# Minibinder replacements against an actinomycete NIPSNAP protein

The starting design was a 63-residue minibinder modelled against a NIPSNAP domain-containing protein from Actinomycetes, possibly a single domain of the full protein.

Target sequence: MFYEIRRYRTWPGMRDEWVEYMEGTVIPYMTGHGMAVVASLIDAEDPDGYLTMRRFASEAQHERVYAAVYETDRWKNEIYPMVEKLLDLDAVTVTRAAPTPHSPQP

Starting binder: MTIEEAVKELREAVLSAPVDEDGYADVKFTADVNGNYFTIPVKALPDEVTDEELKAEVARYLV

Modelled complex:
């Protein structure tokens, strides 16, 4: 089991619109396709900063979930074009992390 | 790697792959873009695919 801890930056002034789209469309779409999205957070210091977390059972499950989410017509033709308008994709960073034996489970 | 570096590596993989009867290269491309690790299928015409198309193949997995 591992997590992806993801940091995004929106284009200036777009964070509220991004959060609305992320929580109203993107997260329901991702969870409907089997992705465990476990956090939706705004950066307390950077007004354009956003964080999210995902949980995966294994590398094999990560590959299956990525195919299910990103290889659909809806992602390619509807969702991703909206994401590109709201996020600076060059600023995306991801940290992979394993839980400690006693970690609270989000 | 950056998105730009990943696009260059993806083009190299497409150019190196065998083509099918219709001229398509069909590759499994593994990238680590700023810590975002994934393996994706890419099917492309090596002589016609643009950098913009290859960028879209990579960038769709960054969110």
């Amino acid at each position: 089991m591992f997590y992806e801890i993801r940091r995004y930056r929106t284009w200036p002034g777009m964070r509220d619109e991004w959060v609305e789209y992320m929580e109203g469309t993107v997260i329901p779409y991702m969870t409907g396709h089997g992705m465990a999205v476990v956090a939706s957070l705004i950066d307390a210091e950077d007004p354009d900063g956003y964080l999210t977390m995902r949980r995966f059972a294994s590398e094999a499950q990560h590959e299956r979930v990525y195919a299910a989410v990103y290889e659909t017509d809806r992602w390619k033709n509807e969702i991703y074009p909206m994401v590109e308008k709201l996020l600076d994709l060059d600023a995306v960073t991801v940290t992979r992390a394993a839980p400690t034996p006693h970690s609270p489970q989000p | 790697m950056t998105i730009e570096e990943a696009v260059k590596e993806l083009r190299e993989a497409v150019l190196s792959a065998p083509v099918d009867e219709d001229g398509y290269a069909d590759v499994k491309f593994t990238a680590d873009v700023n810590g975002n690790y994934f393996t994706i299928p890419v099917k492309a015409l090596p002589d016609e695919v643009t950098d913009e198309e290859l960028k879209a193949e990579v960038a769709r997995y960054l969110v």

The binder sat on the target in two main places. Its loop residue Asn34 and second-strand residues Asn36 and Tyr37 lay along the target's Val92–Arg96 stretch. Its second helix and tail, Ala59 to Val63, met the target's Arg6, Tyr70, Glu71, Trp75 and Tyr80. Nearby, binder Ile3 rested on target Leu89 and Asp90, and binder Phe38 on target Tyr66.

All structures, and all judgments of whether binding rose, fell or held, came from computation rather than measurement.

## D32N+P41N+R60S

D32N+P41N+R60S was a predicted regression from the running best, at this point the starting design. Binder position 32 had no stable contact either way, and Asn41 only grazed target Glu71, against which proline had packed. Ser60 hydrogen-bonded to target Trp75 but lacked arginine's packing on Trp75 and Lys76. Thinner packing may explain the loss, though no single replacement could be blamed.

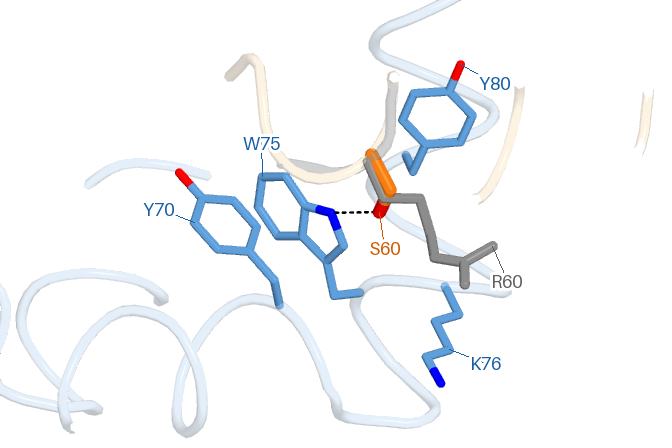
R60S beside target Tyr70, Trp75, Lys76 and Tyr80, with the old side chain gray, the new one orange and target residues blue. In every panel, a dashed line is a polar contact in that particular model; the text counts only contacts that most of the models share.

## N34Y+N36Y

N34Y+N36Y appeared strongly detrimental to predicted binding. Binder Asn34 had hydrogen-bonded to the backbone of target Val92 and Val94, and binder Asn36 to target Arg6. With two tyrosines, the binder could not be placed reliably. The rings may have been too bulky for this closely paired stretch.

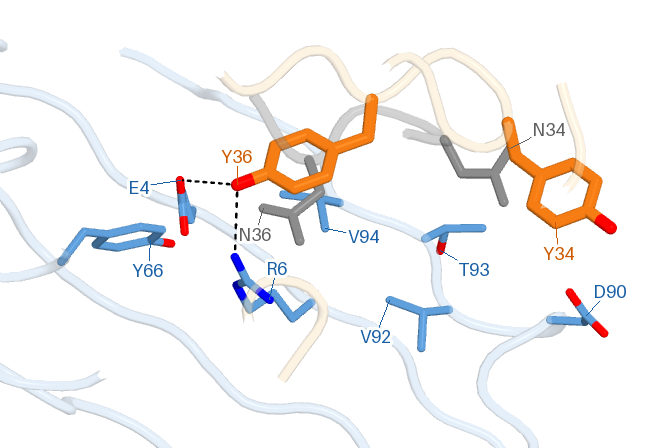
N34Y+N36Y with target Arg6, Tyr66, Asp90 and Val92–Val94.

## N34Y+A59N+R60V

Introducing N34Y+A59N+R60V lowered the binder's predicted affinity. Tyr34 kept the backbone pairing with target Val94 but exchanged the hydrogen bond to Val92 for one to Asp90. Binder Asn59 added a hydrogen bond to target Tyr80, while Val60 gave up packing on target Trp75 and Lys76. The new contacts apparently did not make up for the lost ones.

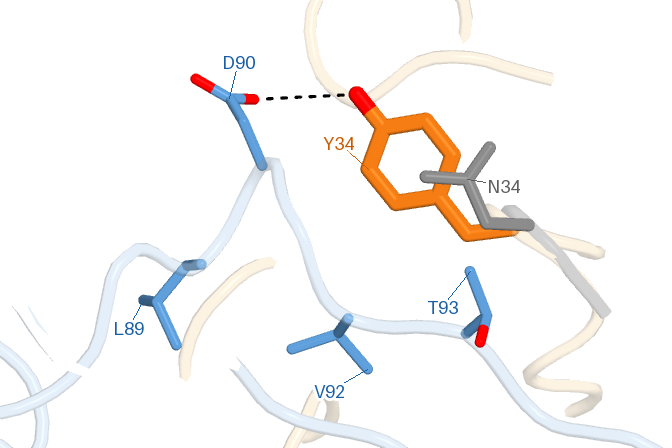
N34Y with target Leu89, Asp90, Val92 and Thr93.

## N34Q

Versus the running best, the N34Q variant was predicted to be the stronger binder. Glutamine retained the backbone bonds to target Val92 and Val94, added one to the backbone of Leu89, and packed on Asp90 instead of Thr93. Its extra methylene probably let the amide reach both Leu89 and Val92. N34Q was carried forward in the new running best.

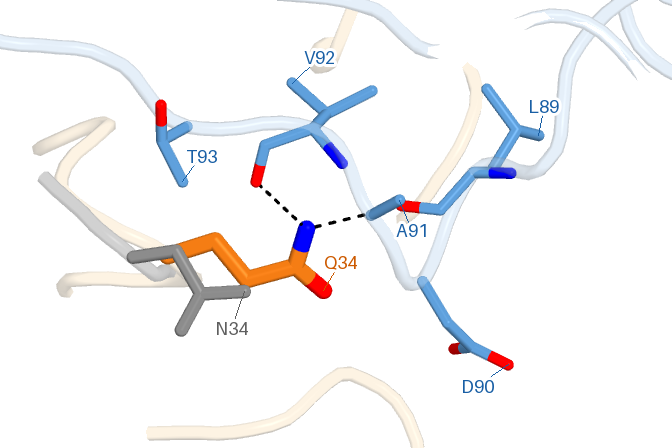
N34Q with target Leu89 through Thr93.

## I3Y+G35V+Y37F

Following I3Y+G35V+Y37F, computed binding was sharply reduced. No dependable placement emerged, so new contacts could not be read. Binder Ile3 had packed on target Leu89 and Asp90, whereas Gly35 and Tyr37 had only brushed the target. Glycine permits loop geometries that valine resists, making G35V one possible cause.

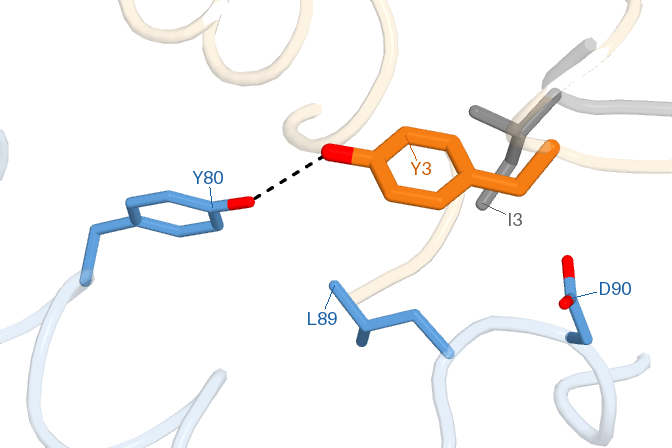
I3Y with target Tyr80, Leu89 and Asp90.

## Y61R

Y61R against the running best gave a large predicted advantage to the running best. Like tyrosine, arginine packed on target Tyr66 and Tyr70, and it turned the hydrogen bond to Glu71 into a salt bridge. Binder Arg60 also paired with Glu71, and binder Pro41 lost its contact there. The contacts did not clearly explain so large a drop, although adjacent arginines may have competed for one carboxylate.

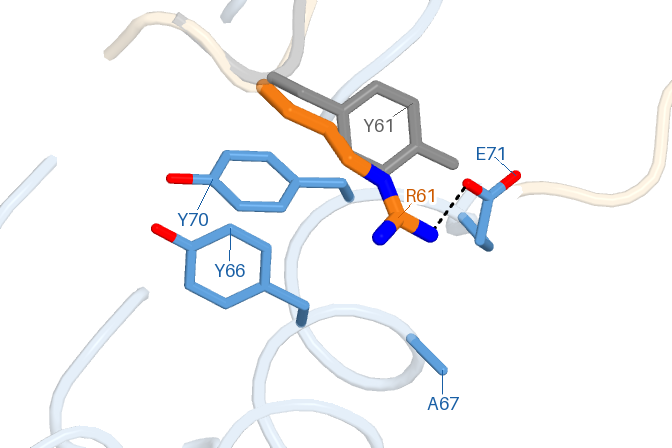
Y61R with target Tyr66, Ala67, Tyr70 and Glu71.

## Y37F

Y37F brought essentially no predicted change from the running best and was not kept. Either ring made only glancing contact with target His62 and Arg96, so the hydroxyl seemed dispensable. This pointed toward I3Y or G35V in the earlier triple replacement.

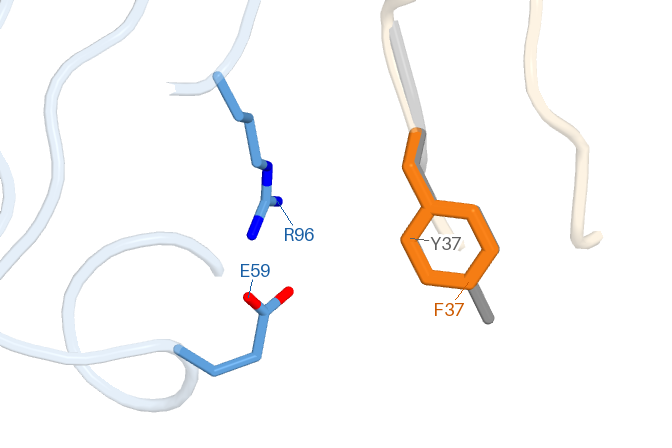
Y37F with target Glu59 and Arg96.

## E4K+Y61R

E4K+Y61R appeared detrimental to modelled binding. Binder position 4 made no lasting contact as glutamate or lysine. Binder Arg60 and Arg61 again shared target Glu71, and Arg61 kept packing on Tyr70 but not Tyr66. The contacts did not show why the loss was milder than with Y61R alone.

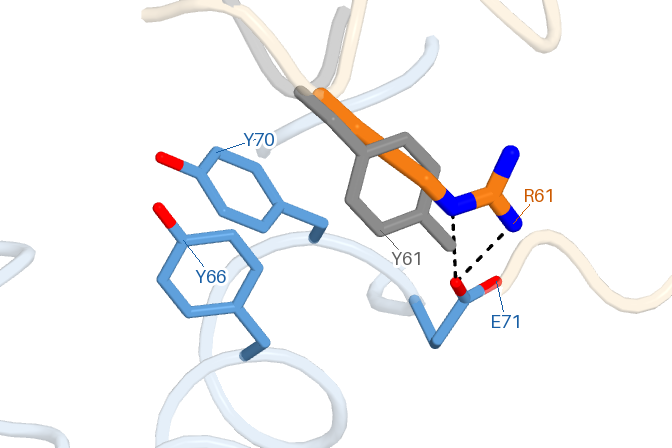
Y61R with target Tyr66, Tyr70 and Glu71.

## Q34W+R60W

Introducing Q34W+R60W greatly lowered predicted affinity. Binder Trp60 preserved arginine's contacts with target Trp75, Lys76 and Tyr80. Trp34, however, only packed on target Asp90, losing all of glutamine's hydrogen bonds, and binder Ile3 came away from Leu89 and Asp90. Position 34 was therefore the likelier culprit, though Q34W was not tested alone.

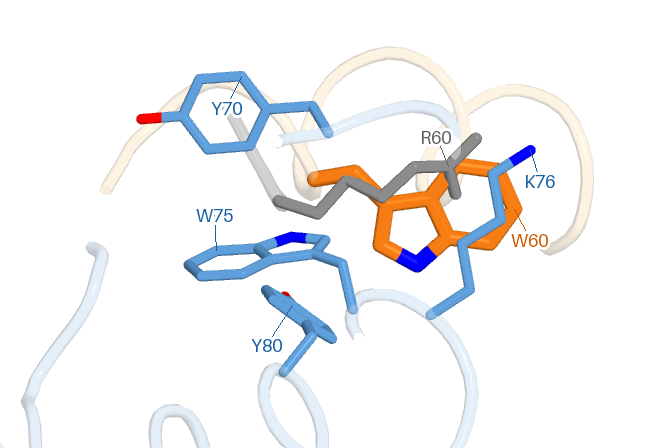
R60W with target Tyr70, Trp75, Lys76 and Tyr80.

## N36P

Versus the running best, the N36P variant was probably a much weaker binder. Proline still packed on target Val94 but lost the hydrogen bond that binder Asn36 had been making to target Tyr66. Proline also lacks a backbone NH and restricts the chain, which may have strained the binder's second strand.

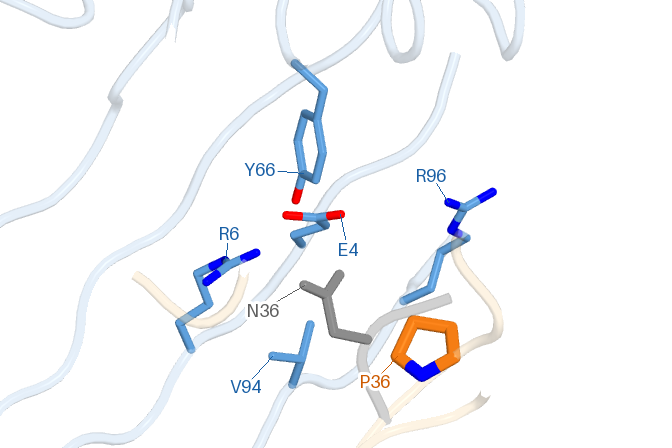
N36P with target Glu4, Arg6, Tyr66, Val94 and Arg96.

## A59E

Following A59E, predicted binding was about the same, and the running best stood. Glutamate kept alanine's packing on target Tyr80, hydrogen-bonded to it and reached Leu89. It also put a negative charge near target Glu84 and Asp90, which may have cancelled those gains.

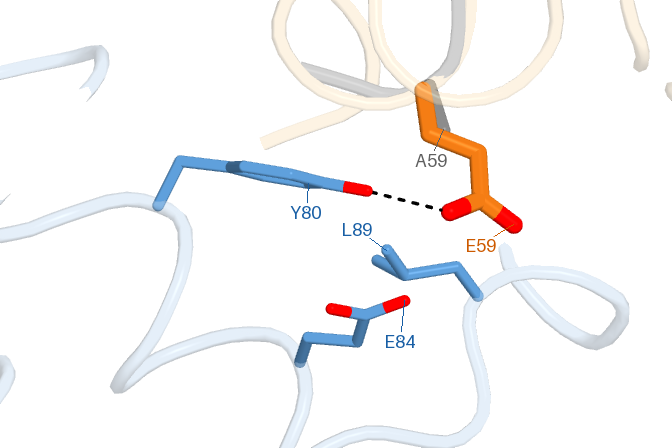
A59E with target Tyr80, Glu84 and Leu89.

## G35V+R60K

G35V+R60K against the running best left the running best far ahead in the prediction. The variant had no trustworthy binding arrangement. Lysine preserved the charge of binder Arg60, which had lain on target Trp75, Lys76 and Tyr80. Both variants containing G35V had now lost their placement, suggesting, without isolating the cause, that the loop needed glycine.

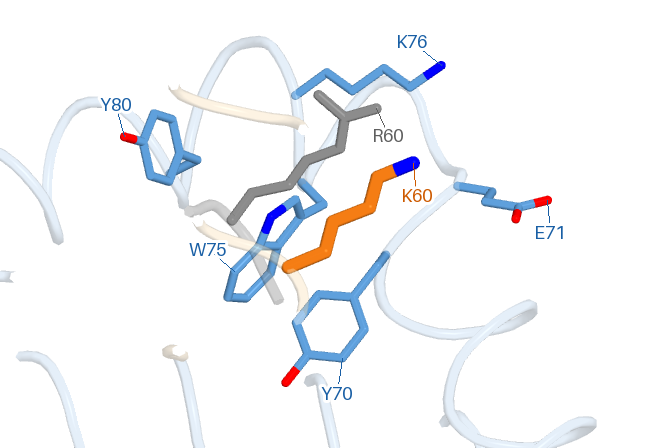
R60K with target Tyr70, Glu71, Trp75, Lys76 and Tyr80.

## R60N

R60N was a computed regression from the running best. Asparagine added a hydrogen bond to target Trp75 and still packed on Trp75 and Tyr80, but no longer reached Lys76. Removing the like charge beside Lys76 brought no net benefit, perhaps because arginine's long chain had supplied useful packing in this background.

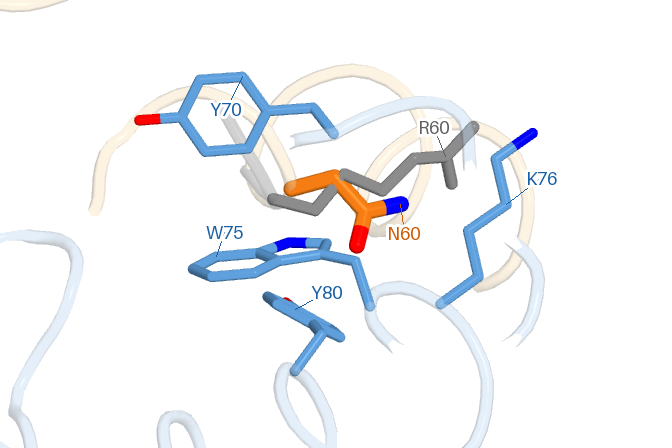
R60N with target Tyr70, Trp75, Lys76 and Tyr80.

## Y37R+R60S+Y61R

Y37R+R60S+Y61R appeared beneficial to predicted binding, and all three replacements entered the running best. Binder Arg61 formed a salt bridge with target Glu71, packed on Tyr66 and Tyr70, and gained a backbone hydrogen bond to Arg6. Ser60 hydrogen-bonded to target Trp75, and binder Ala56 came against target Tyr80. Arg37, like the tyrosine before it, hardly met the target.

R60S and Y61R had each appeared only in losing variants. Together they left a single arginine at these two positions to engage target Glu71, which may explain the reversal, although a contribution from Y37R could not be excluded.

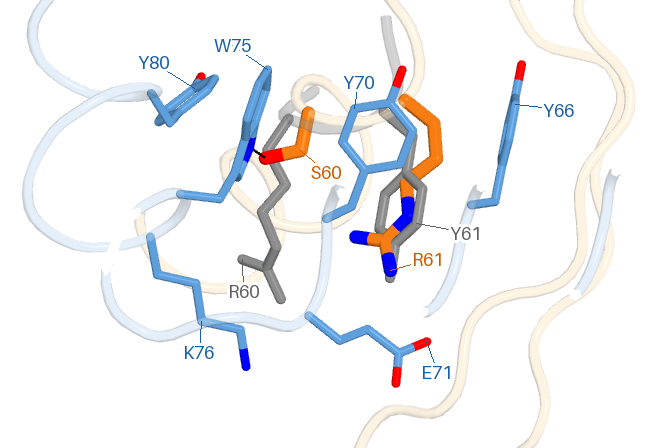
R60S+Y61R with target Tyr66, Tyr70, Glu71, Trp75, Lys76 and Tyr80.

## E57R+S60F+L62A

Introducing E57R+S60F+L62A cut predicted affinity steeply. Binder Arg57 became a second partner for target Glu71, possibly recreating the competition. Phe60 packed broadly on target Tyr70, Trp75, Lys76 and Tyr80 but lost serine's hydrogen bond, while Ala62 gave up leucine's packing on target Val92. Their separate effects remained unresolved.

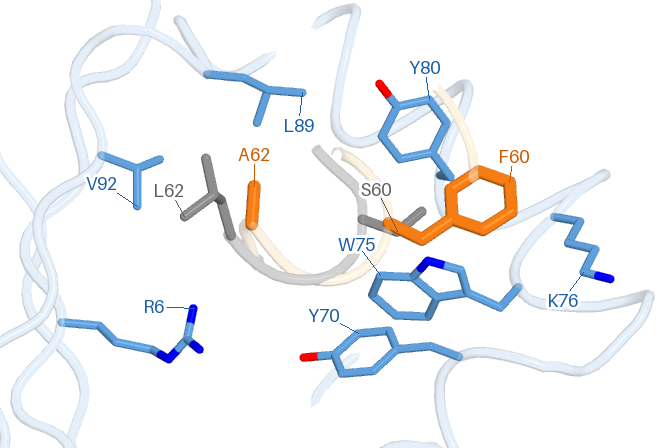
S60F+L62A with target Arg6, Tyr70, Trp75, Lys76, Tyr80 and Val92.

## N36S+I40M

Versus the running best, the N36S+I40M variant was expected to bind more strongly, and both replacements were kept. Binder Ser36 packed on target Val94 without asparagine's hydrogen bond to Tyr66, so losing that bond probably did not by itself explain the N36P result. Neighbouring Arg37 gained packing and a backbone hydrogen bond to target Arg96, perhaps because the strand settled closer. Position 40 had no steady target contact before or after, and any effect of Met40 was presumably indirect.

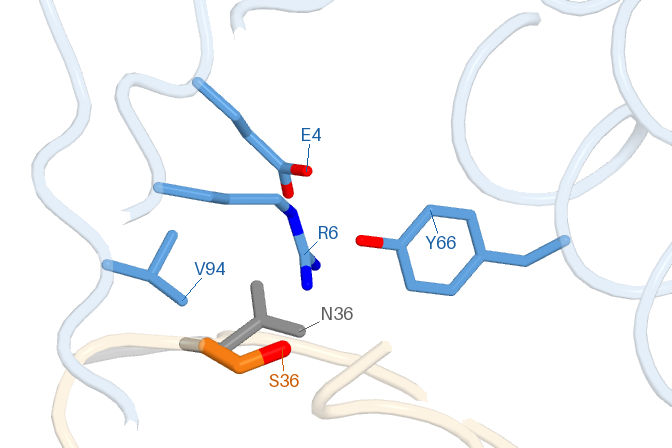
N36S with target Glu4, Arg6, Tyr66 and Val94.

## Final design

The best design carried N34Q+N36S+Y37R+I40M+R60S+Y61R. It was predicted to bind far better than the start, with a confidently modelled interface.

Final binder: MTIEEAVKELREAVLSAPVDEDGYADVKFTADVQGSRFTMPVKALPDEVTDEELKAEVASRLV

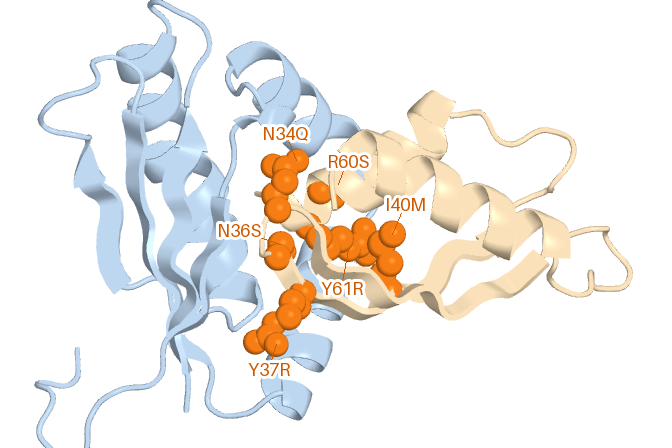
The final complex, with the target pale blue, the binder pale orange and side chains differing from the start shown as orange spheres.

## What the predictions favored

Along the target's Leu89–Arg96 stretch, the predictions favored hydrogen bonding to the backbone. Binder position 34 did best with glutamine's long, flexible amide, followed by glycine at 35 and a small polar residue at 36. Position 37 accepted tyrosine, phenylalanine or arginine. Proline at 36 was disfavored, as were combinations carrying aromatics at 34 or 36, or valine at 35.

On the target's helical face, the favored arrangement placed binder Arg61 against Tyr66, Tyr70 and Glu71, with small, polar Ser60 on Trp75. These worked as a set with Arg37, and variants with a second arginine bridging Glu71 fared poorly. Binder Ala59 sufficed against target Tyr80. Binder Ile3, Phe38, Pro41, Leu62 and Val63 supplied the remaining hydrophobic packing, with the last two also anchored by backbone hydrogen bonds, and all were retained in the best design.